# Substitutions in a minibinder against a Sporocytophaga ABC transporter

The target was an ABC transporter from Sporocytophaga, or possibly one domain of it.

Target sequence: MLEKDQAHISFEDAVKGIDYKTAGKSETIFPYNIWQLSSHIQFTQKDILEFCTNTKYQEPKWPDDYWPADTEPTIQQWQECLRNFKEDRNSFVNLIKDSSSNLLAPIPNGTGQNLLREAILICDHTAYHTGQIVLLRKLLRIW

Starting binder sequence: QSVPEVVLETLEKLEQTLARINLEFLEKNGVEFAVARPPRHRGEARPPDPANPLADIFDEMSDEVERELEAFIRANQ

Structure prediction before any mutation:
């Protein structure tokens, strides 16, 4: 019998096996549910990827654009959130691997940020909220 | 092992470590909670956030890893 929580701290491990109904459950002493945190993680990773790659990038309006409007997802919203996170992570990983990428060159949309810095920002931000998701699962007794 | 592979492996370890630290902090200190951490862009320094006691730890670890990876990349260009 394998215990899950000792070794798995990735976002994908934190949400593994969670369906849309469970993602929308709220815990009264914590201000966010799993859906809200996951959607925020996914949107922020996408935003950073767009900042790094889209010549017509326009910064979304913080904070409201970075959080979902609904407190409970539909099944399609939940499935798309998980799919888009994985696809955008793969796109970012491929960007770092691309032999034409210069990890330390300034990103044209920025004021001195380089690709390495933005990759660390993705990891830092995702990790922060992943810890909250695991805590929520423990509070809901589903970890 | 190529430079990008070293960078990606280090970033995976950083992400796992920071997630564990955040979880351990929350478990030890209760569930009372600061406002969710915003993403930062455009070369902004990470200001102290007294409402989020982990921000300094995350910022320090992330800055240290960034400096080490920058040095590694420059040495292998």
């Amino acid at each position: 019998m394998l215990e899950k929580d000792q070794a798995h701290i990735s976002f994908e491990d934190a949400v593994k096996g969670i369906d849309y109904k469970t993602a929308g459950k709220s815990e009264t002493i914590f201000p966010y549910n799993i859906w809200q945190l996951s959607s925020h993680i996914q949107f922020t990773q996408k935003d950073i990827l767009e900042f790094c790659t889209n010549t017509k990038y326009q910064e979304p309006k913080w904070p409201d654009d970075y959080w979902p409007a609904d407190t409970e997802p539909t099944i399609q919203q939940w499935q798309e959130c998980l799919r888009n996170f994985k696809e955008d992570r793969n796109s970012f990983v491929n960007l770092i691997k691309d032999s034409s990428s210069n990890l330390l060159a300034p990103i044209p949309n920025g004021t001195g940020q380089n690709l390495l810095r933005e990759a660390i920002l993705i990891c830092d931000h995702t990790a922060y909220h992943t810890g909250q998701i695991v805590l929520l699962r423990k509070l809901l007794r589903i970890w | 092992q190529s430079v990008p592979e070293v960078v990606l492996e280090t970033l995976e370890k950083l992400e796992q470590t920071l997630a564990r630290i955040n979880l351990e902090f929350l478990e030890k200190n209760g569930v009372e909670f600061a406002v969710a951490r915003p993403p930062r862009h455009r070369g902004e320094a990470r200001p102290p956030d007294p409402a989020n006691p982990l921000a300094d730890i995350f910022d320090e670890m992330s800055d240290e890893v960034e400096r080490e990876l920058e040095a590694f990349i420059r040495a292998n260009q």

All structures and binding effects described here were computed rather than observed.

## Design 1

p.Arg20Gln/p.Arg40Trp/p.Val65Ile/p.Glu70Trp was predicted to leave binding essentially unchanged. In the binder's loop, Trp40 replaced an arginine unfavorably near target Arg117 and nestled against target Thr44, Ile48 and Leu121. Binder Gln20, however, lost arginine's hydrogen bonds to the target backbone, perhaps offsetting that gain. The starting design remained the parent.

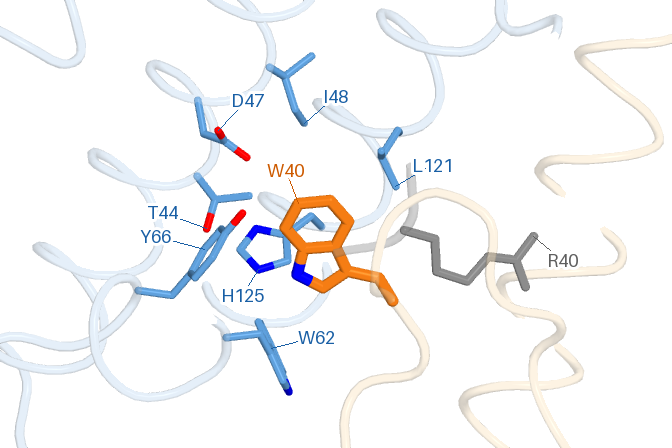
p.Arg40Trp near target Thr44, Ile48 and Leu121, with the old side chain gray, the new one orange and target residues blue. These views use one predicted model apiece and draw its polar contacts as dashes; the description keeps to bonds found in a majority of the models.

## Design 2

p.Ala19Met/p.Arg42Glu/p.Glu66Asp/p.Arg74Glu likely disfavored complex formation severely, and was discarded. No reliable complex emerged, so only the parent's contacts offered clues. Binder Ala19, in the first helix, had fitted against target Ile9, Ala127 and Thr130, where methionine may have been too large. Reversing the charge of binder Arg42 also precluded its salt bridge with target Glu59.

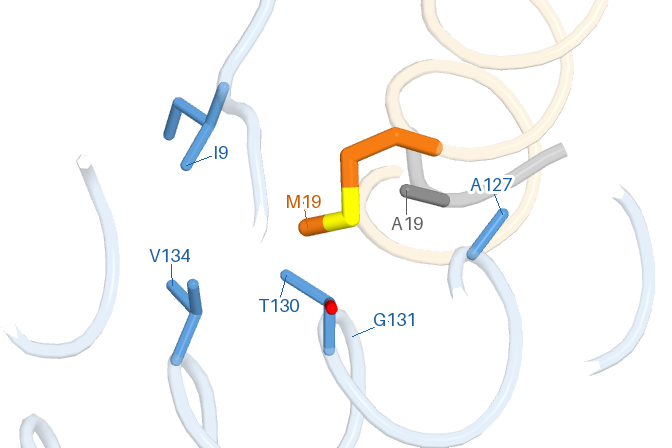
p.Ala19Met beside target Ile9, Ala127 and Thr130.

## Design 3

Introduced into this binder, p.Leu8Pro/p.Glu15Arg/p.Ala36Ser/p.Asp59Ser was a major setback for predicted binding, and was dropped. Its placement was uncertain. Proline could have distorted the first helix where binder Leu8 had met target Val93, Ile96 and Lys97, while binder Arg15 might have repelled target Arg89, formerly a salt-bridge partner.

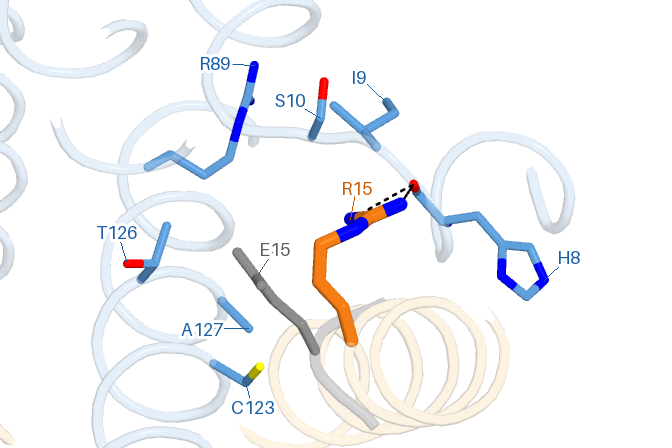
p.Glu15Arg near target Arg89, Cys123 and Thr126.

## Design 4

The modelled grip of the p.Glu15Asn/p.Arg37Ser/p.Gly43Lys/p.Ile73Gln variant loosened sharply, and the parent stood. Although no dependable arrangement was found, the substitutions removed the charges that had paired binder Glu15 and Arg37 with target Arg89 and Asp124, respectively. In the second helix, polar Gln73 probably suited target Leu103 and Leu104 less well than isoleucine had.

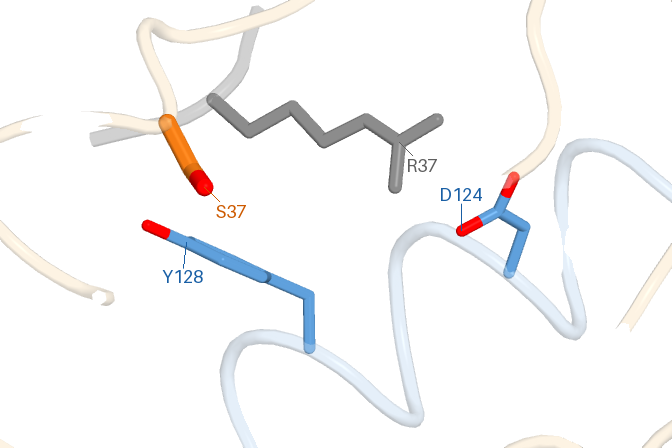
p.Arg37Ser near target Asp124 and Tyr128, with the variant laid onto the parent's pose.

## Design 5

p.Leu11Trp/p.Glu15Asn/p.Arg37Met/p.Arg46Asn greatly weakened predicted binding and was rejected. Binder Trp11 reached a broad target patch including Phe92, Val93 and Ile122, but the salt bridges from binder positions 15 and 37 vanished, and binder Ala19 left target Ala127 and Thr130. The bulky ring may have displaced the helix.

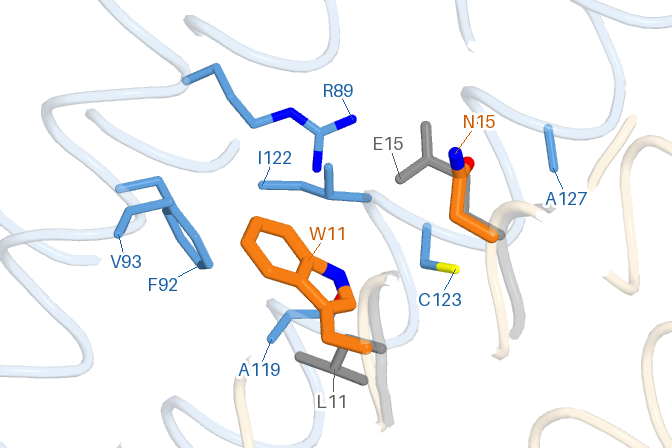
p.Leu11Trp/p.Glu15Asn near target Arg89, Phe92, Ile122 and Cys123.

## Design 6

p.Arg20Phe/p.Ala36Ser/p.Arg37Lys/p.Arg46Ala likely left complex formation largely unaffected, so the parent was retained. Binder Phe20 traded hydrogen bonds for packing against target Ala7 and Ile9, and binder Ser36 hydrogen-bonded to target Tyr128. Binder Lys37, though still positive, made no lasting contact, suggesting that the salt bridge to target Asp124 was dispensable.

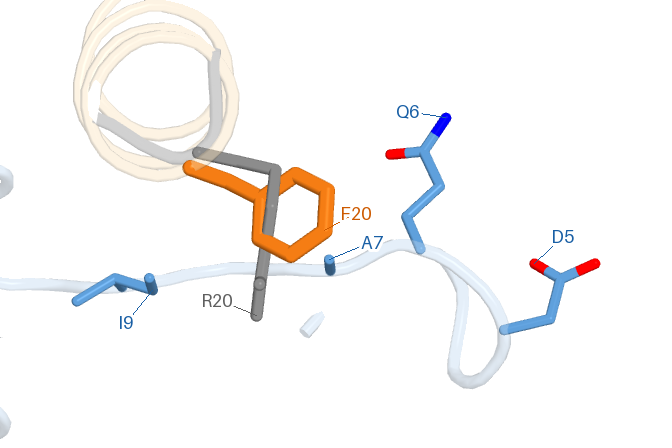
p.Arg20Phe beside target Asp5, Gln6, Ala7 and Ile9.

## Design 7

In this binder, p.Glu15Gln/p.Arg37Gln/p.Arg46Glu/p.Phe58Val was a roughly neutral change for predicted binding, and was not adopted. Binder Gln15 lost the salt bridge to target Arg89 but still lay against target Cys123, Thr126 and Ala127. Glutamate's shape and polarity may therefore have mattered more than its charge. Binder Val58 relinquished phenylalanine's contacts with target Ala127 and Tyr128 without an evident net cost.

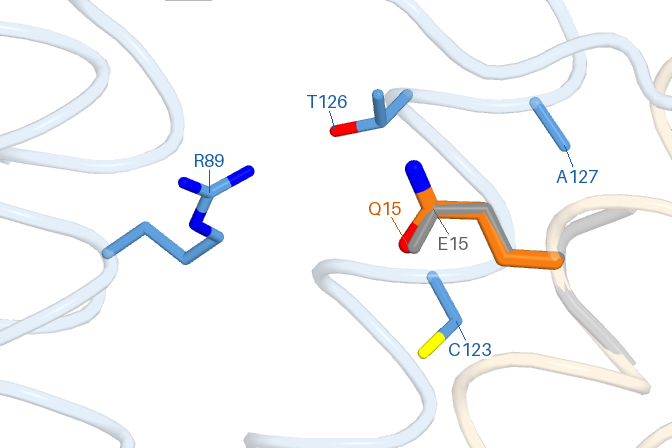
p.Glu15Gln among target Arg89, Cys123, Thr126 and Ala127.

## Design 8

The computed grip of the p.Glu15Leu/p.Ser62Leu/p.Ile73Gln/p.Arg74Gln variant loosened greatly, and it was set aside. Binder Leu15 and Leu62 made nonpolar contacts but could not reproduce the polar links to target Arg89 and Asp124. Binder Gln73 and Gln74 largely withdrew from target Leu104, plausibly releasing the end of the second helix.

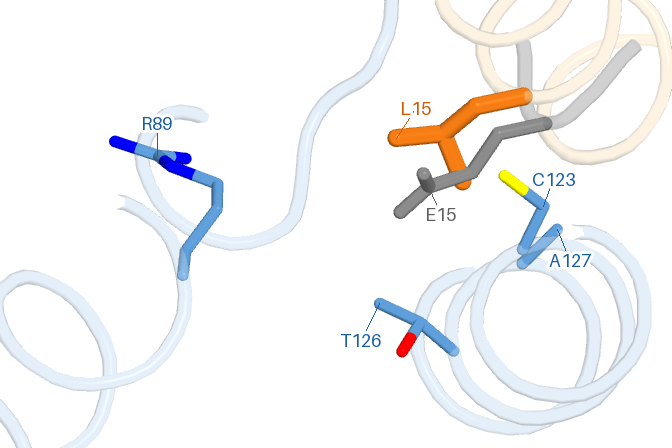
p.Glu15Leu among target Arg89, Cys123, Thr126 and Ala127.

## Design 9

p.Asn22Gly/p.Arg37Ser/p.His41Arg/p.Arg42Ser strengthened predicted binding and became the parent. In the binder's loop, His41 had only grazed the target, whereas the longer, positive Arg41 formed salt bridges with target Asp47 and Glu118 and a hydrogen bond with target Tyr57. This plausibly outweighed the salt bridges lost at binder positions 37 and 42 and the hydrogen bond lost at 22, although no substitution was tested alone.

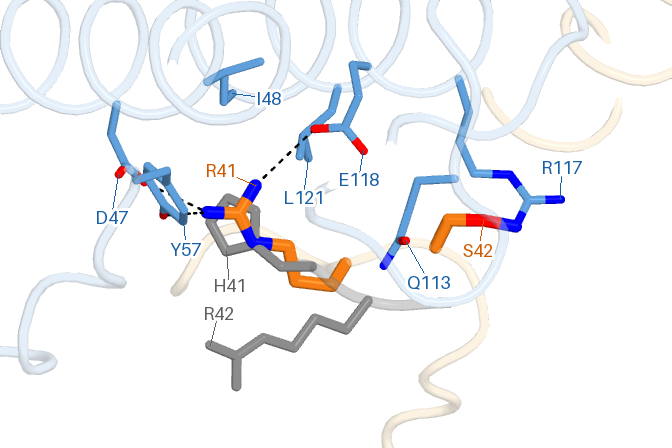
p.Arg42Ser/p.His41Arg near target Asp47, Tyr57, Gln113 and Glu118, with the old binder laid onto the new pose.

## Design 10

p.Leu8Tyr/p.Glu15Ile/p.Leu23Trp/p.Ser42Asp likely disfavored complex formation strongly, and was abandoned. Binder Ile15 kept its packing but could not pair with target Arg89. Along the same helix, Tyr8 lost contact with target Ile96 and Trp23 with target Leu135, suggesting that these aromatic rings fitted less well than the leucines.

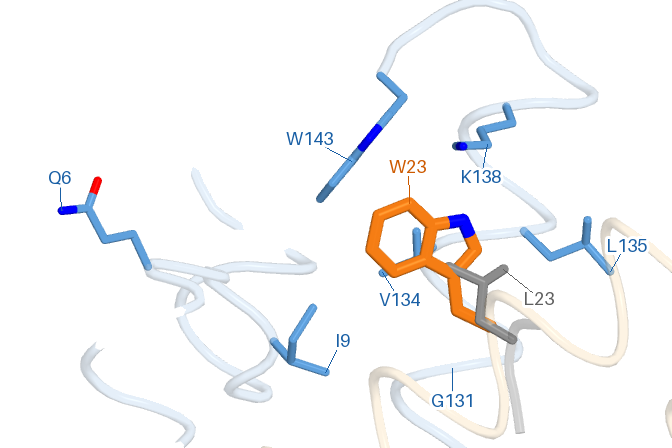
p.Leu23Trp near target Gly131, Val134, Leu135 and Lys138.

## Design 11

Introduced into the parent, p.Arg20Met/p.Leu23Ile/p.Ser37Glu/p.Glu66Asp was approximately neutral for predicted binding, and was not kept. Binder Ile23 preserved nonpolar contact with target Val134, and binder Asp66 retained the salt bridge to target Arg117. That tolerance made p.Glu66Asp a less likely explanation for the outcome of design 2.

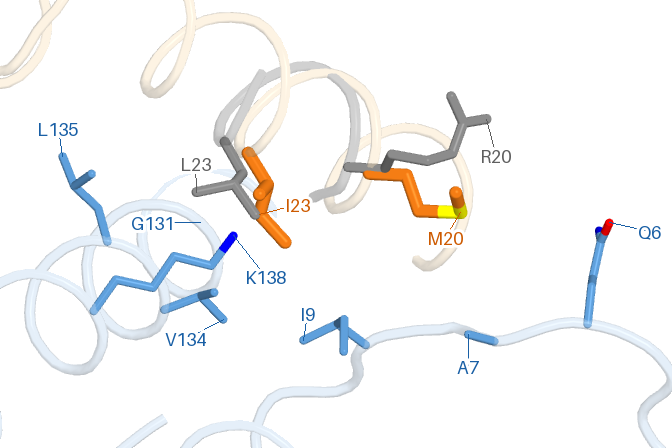
p.Leu23Ile/p.Arg20Met near target Ala7, Ile9, Gly131 and Val134.

## Design 12

The modelled grip of the p.Leu14Phe/p.Val35Pro/p.Ala36Pro/p.Ser37Glu variant neither tightened nor loosened appreciably, so the parent stayed. The binder's new prolines, which lack amide hydrogens, gave up backbone hydrogen bonds to target Tyr32, Tyr128 and Gln132. Packing of binder Phe14 against target Cys123, and binder Glu37 against target Trp62, may have compensated.

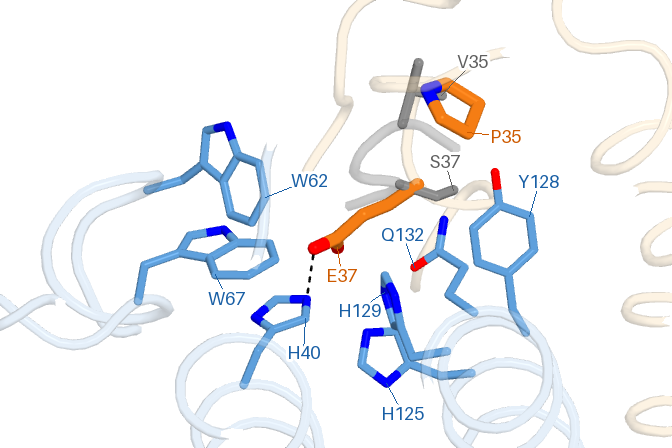
p.Ser37Glu/p.Val35Pro near target Trp62, Tyr128 and Gln132.

## Design 13

p.Leu11Trp/p.Leu26Met/p.Leu54Ile/p.Leu69Arg weakened predicted binding drastically and was discarded. The binder could not be placed with confidence. Its Leu11 and Leu69 had rested on target Ile120 and Leu116, respectively, so added bulk at the former or charge at the latter could have disrupted this nonpolar surface.

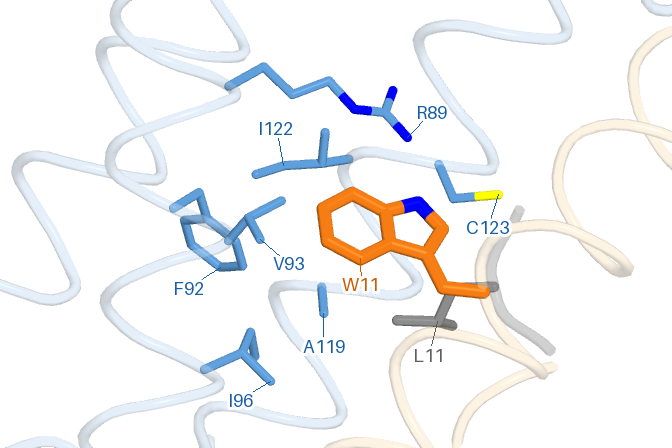
p.Leu11Trp near target Phe92, Ile96, Ala119 and Cys123.

## Design 14

p.Val35His/p.Ala36Pro/p.Ser37Ala/p.Gly43Val likely favored complex formation, and became the parent. Binder His35 kept a backbone hydrogen bond to target Tyr128, binder Ala37 still touched that tyrosine, and binder Pro36 settled against target Tyr32 and Trp67. Binder Val43 supplied a side chain that met target Gly112 and Gln113. Better packing and a stiffer loop may both have helped, but proline had also appeared in design 12 and could not be credited alone.

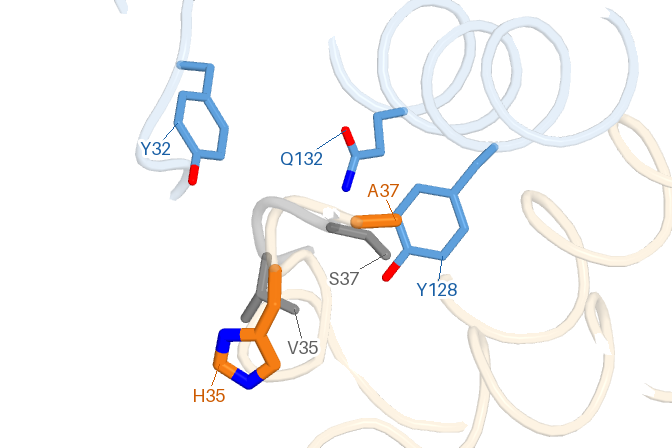
p.Ser37Ala/p.Val35His beside target Tyr32, Tyr128 and Gln132.

## Design 15

For this binder, p.Ala19Phe/p.Ala55Asn/p.Glu66Asp/p.Glu70Ile was a severe setback for predicted binding, and was rejected. No credible bound structure resulted. As in design 2, a large residue had replaced binder Ala19, reinforcing the inference that target Ile9, Ala127 and Thr130 left little room there.

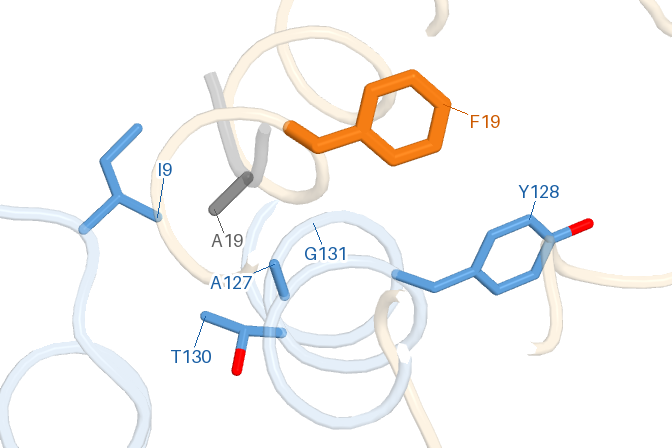
p.Ala19Phe near target Ile9, Ala127 and Thr130, with the variant laid onto the parent's pose.

## Design 16

The predicted grip of the p.Leu11Phe/p.Pro38Tyr/p.Glu44Ser/p.Leu69His variant loosened sharply, and the parent was kept. With the complex unresolved, the cause remained uncertain. Binder Phe11 may have crowded target Ile120 and Cys123, and binder His69 brought polarity toward target Leu116. Binder Pro38, which had lain against target Trp62, was also lost.

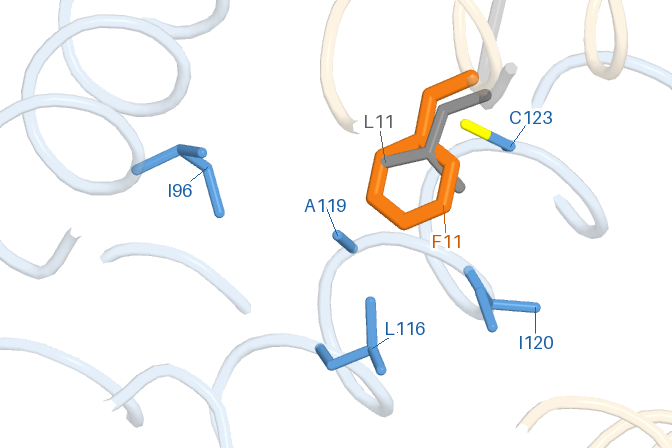
p.Leu11Phe near target Leu116, Ile120 and Cys123.

## The resulting binder

Design 14 was predicted to bind best, differing from the start by p.Asn22Gly/p.Val35His/p.Ala36Pro/p.Arg37Ala/p.His41Arg/p.Arg42Ser/p.Gly43Val.

Final binder sequence: QSVPEVVLETLEKLEQTLARIGLEFLEKNGVEFAHPAPPRRSVEARPPDPANPLADIFDEMSDEVERELEAFIRANQ

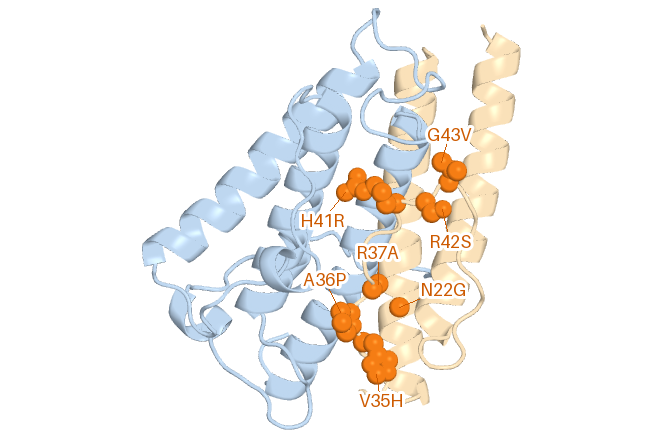
The final complex, with the target pale blue, the binder pale orange and side chains differing from the start as orange spheres.

## What the target favored

Because substitutions came in groups, these preferences remained inferences. In the binder's helices, the predictions favored aliphatic side chains at 8, 11, 23, 69 and 73, covering target Ile96, Ile120, Val134, Leu116 and Leu104, respectively. They favored a small alanine at binder position 19, glutamate or glutamine at 15 near target Arg89, and an acidic residue at 66 opposite target Arg117.

In the binder's loop, they favored Arg41 reaching target Asp47 and Glu118, prolines at 36, 38 and 39 against the target's aromatic rings, and Val43 beside target Gln113. Binder positions 20 and 37 were permissive.

The predictions argued against bulk at binder position 19, aromatic rings at 11, proline or tyrosine at 8, and polar residues at 69 or 73. At 15, shorter, nonpolar and positively charged replacements all accompanied large predicted losses.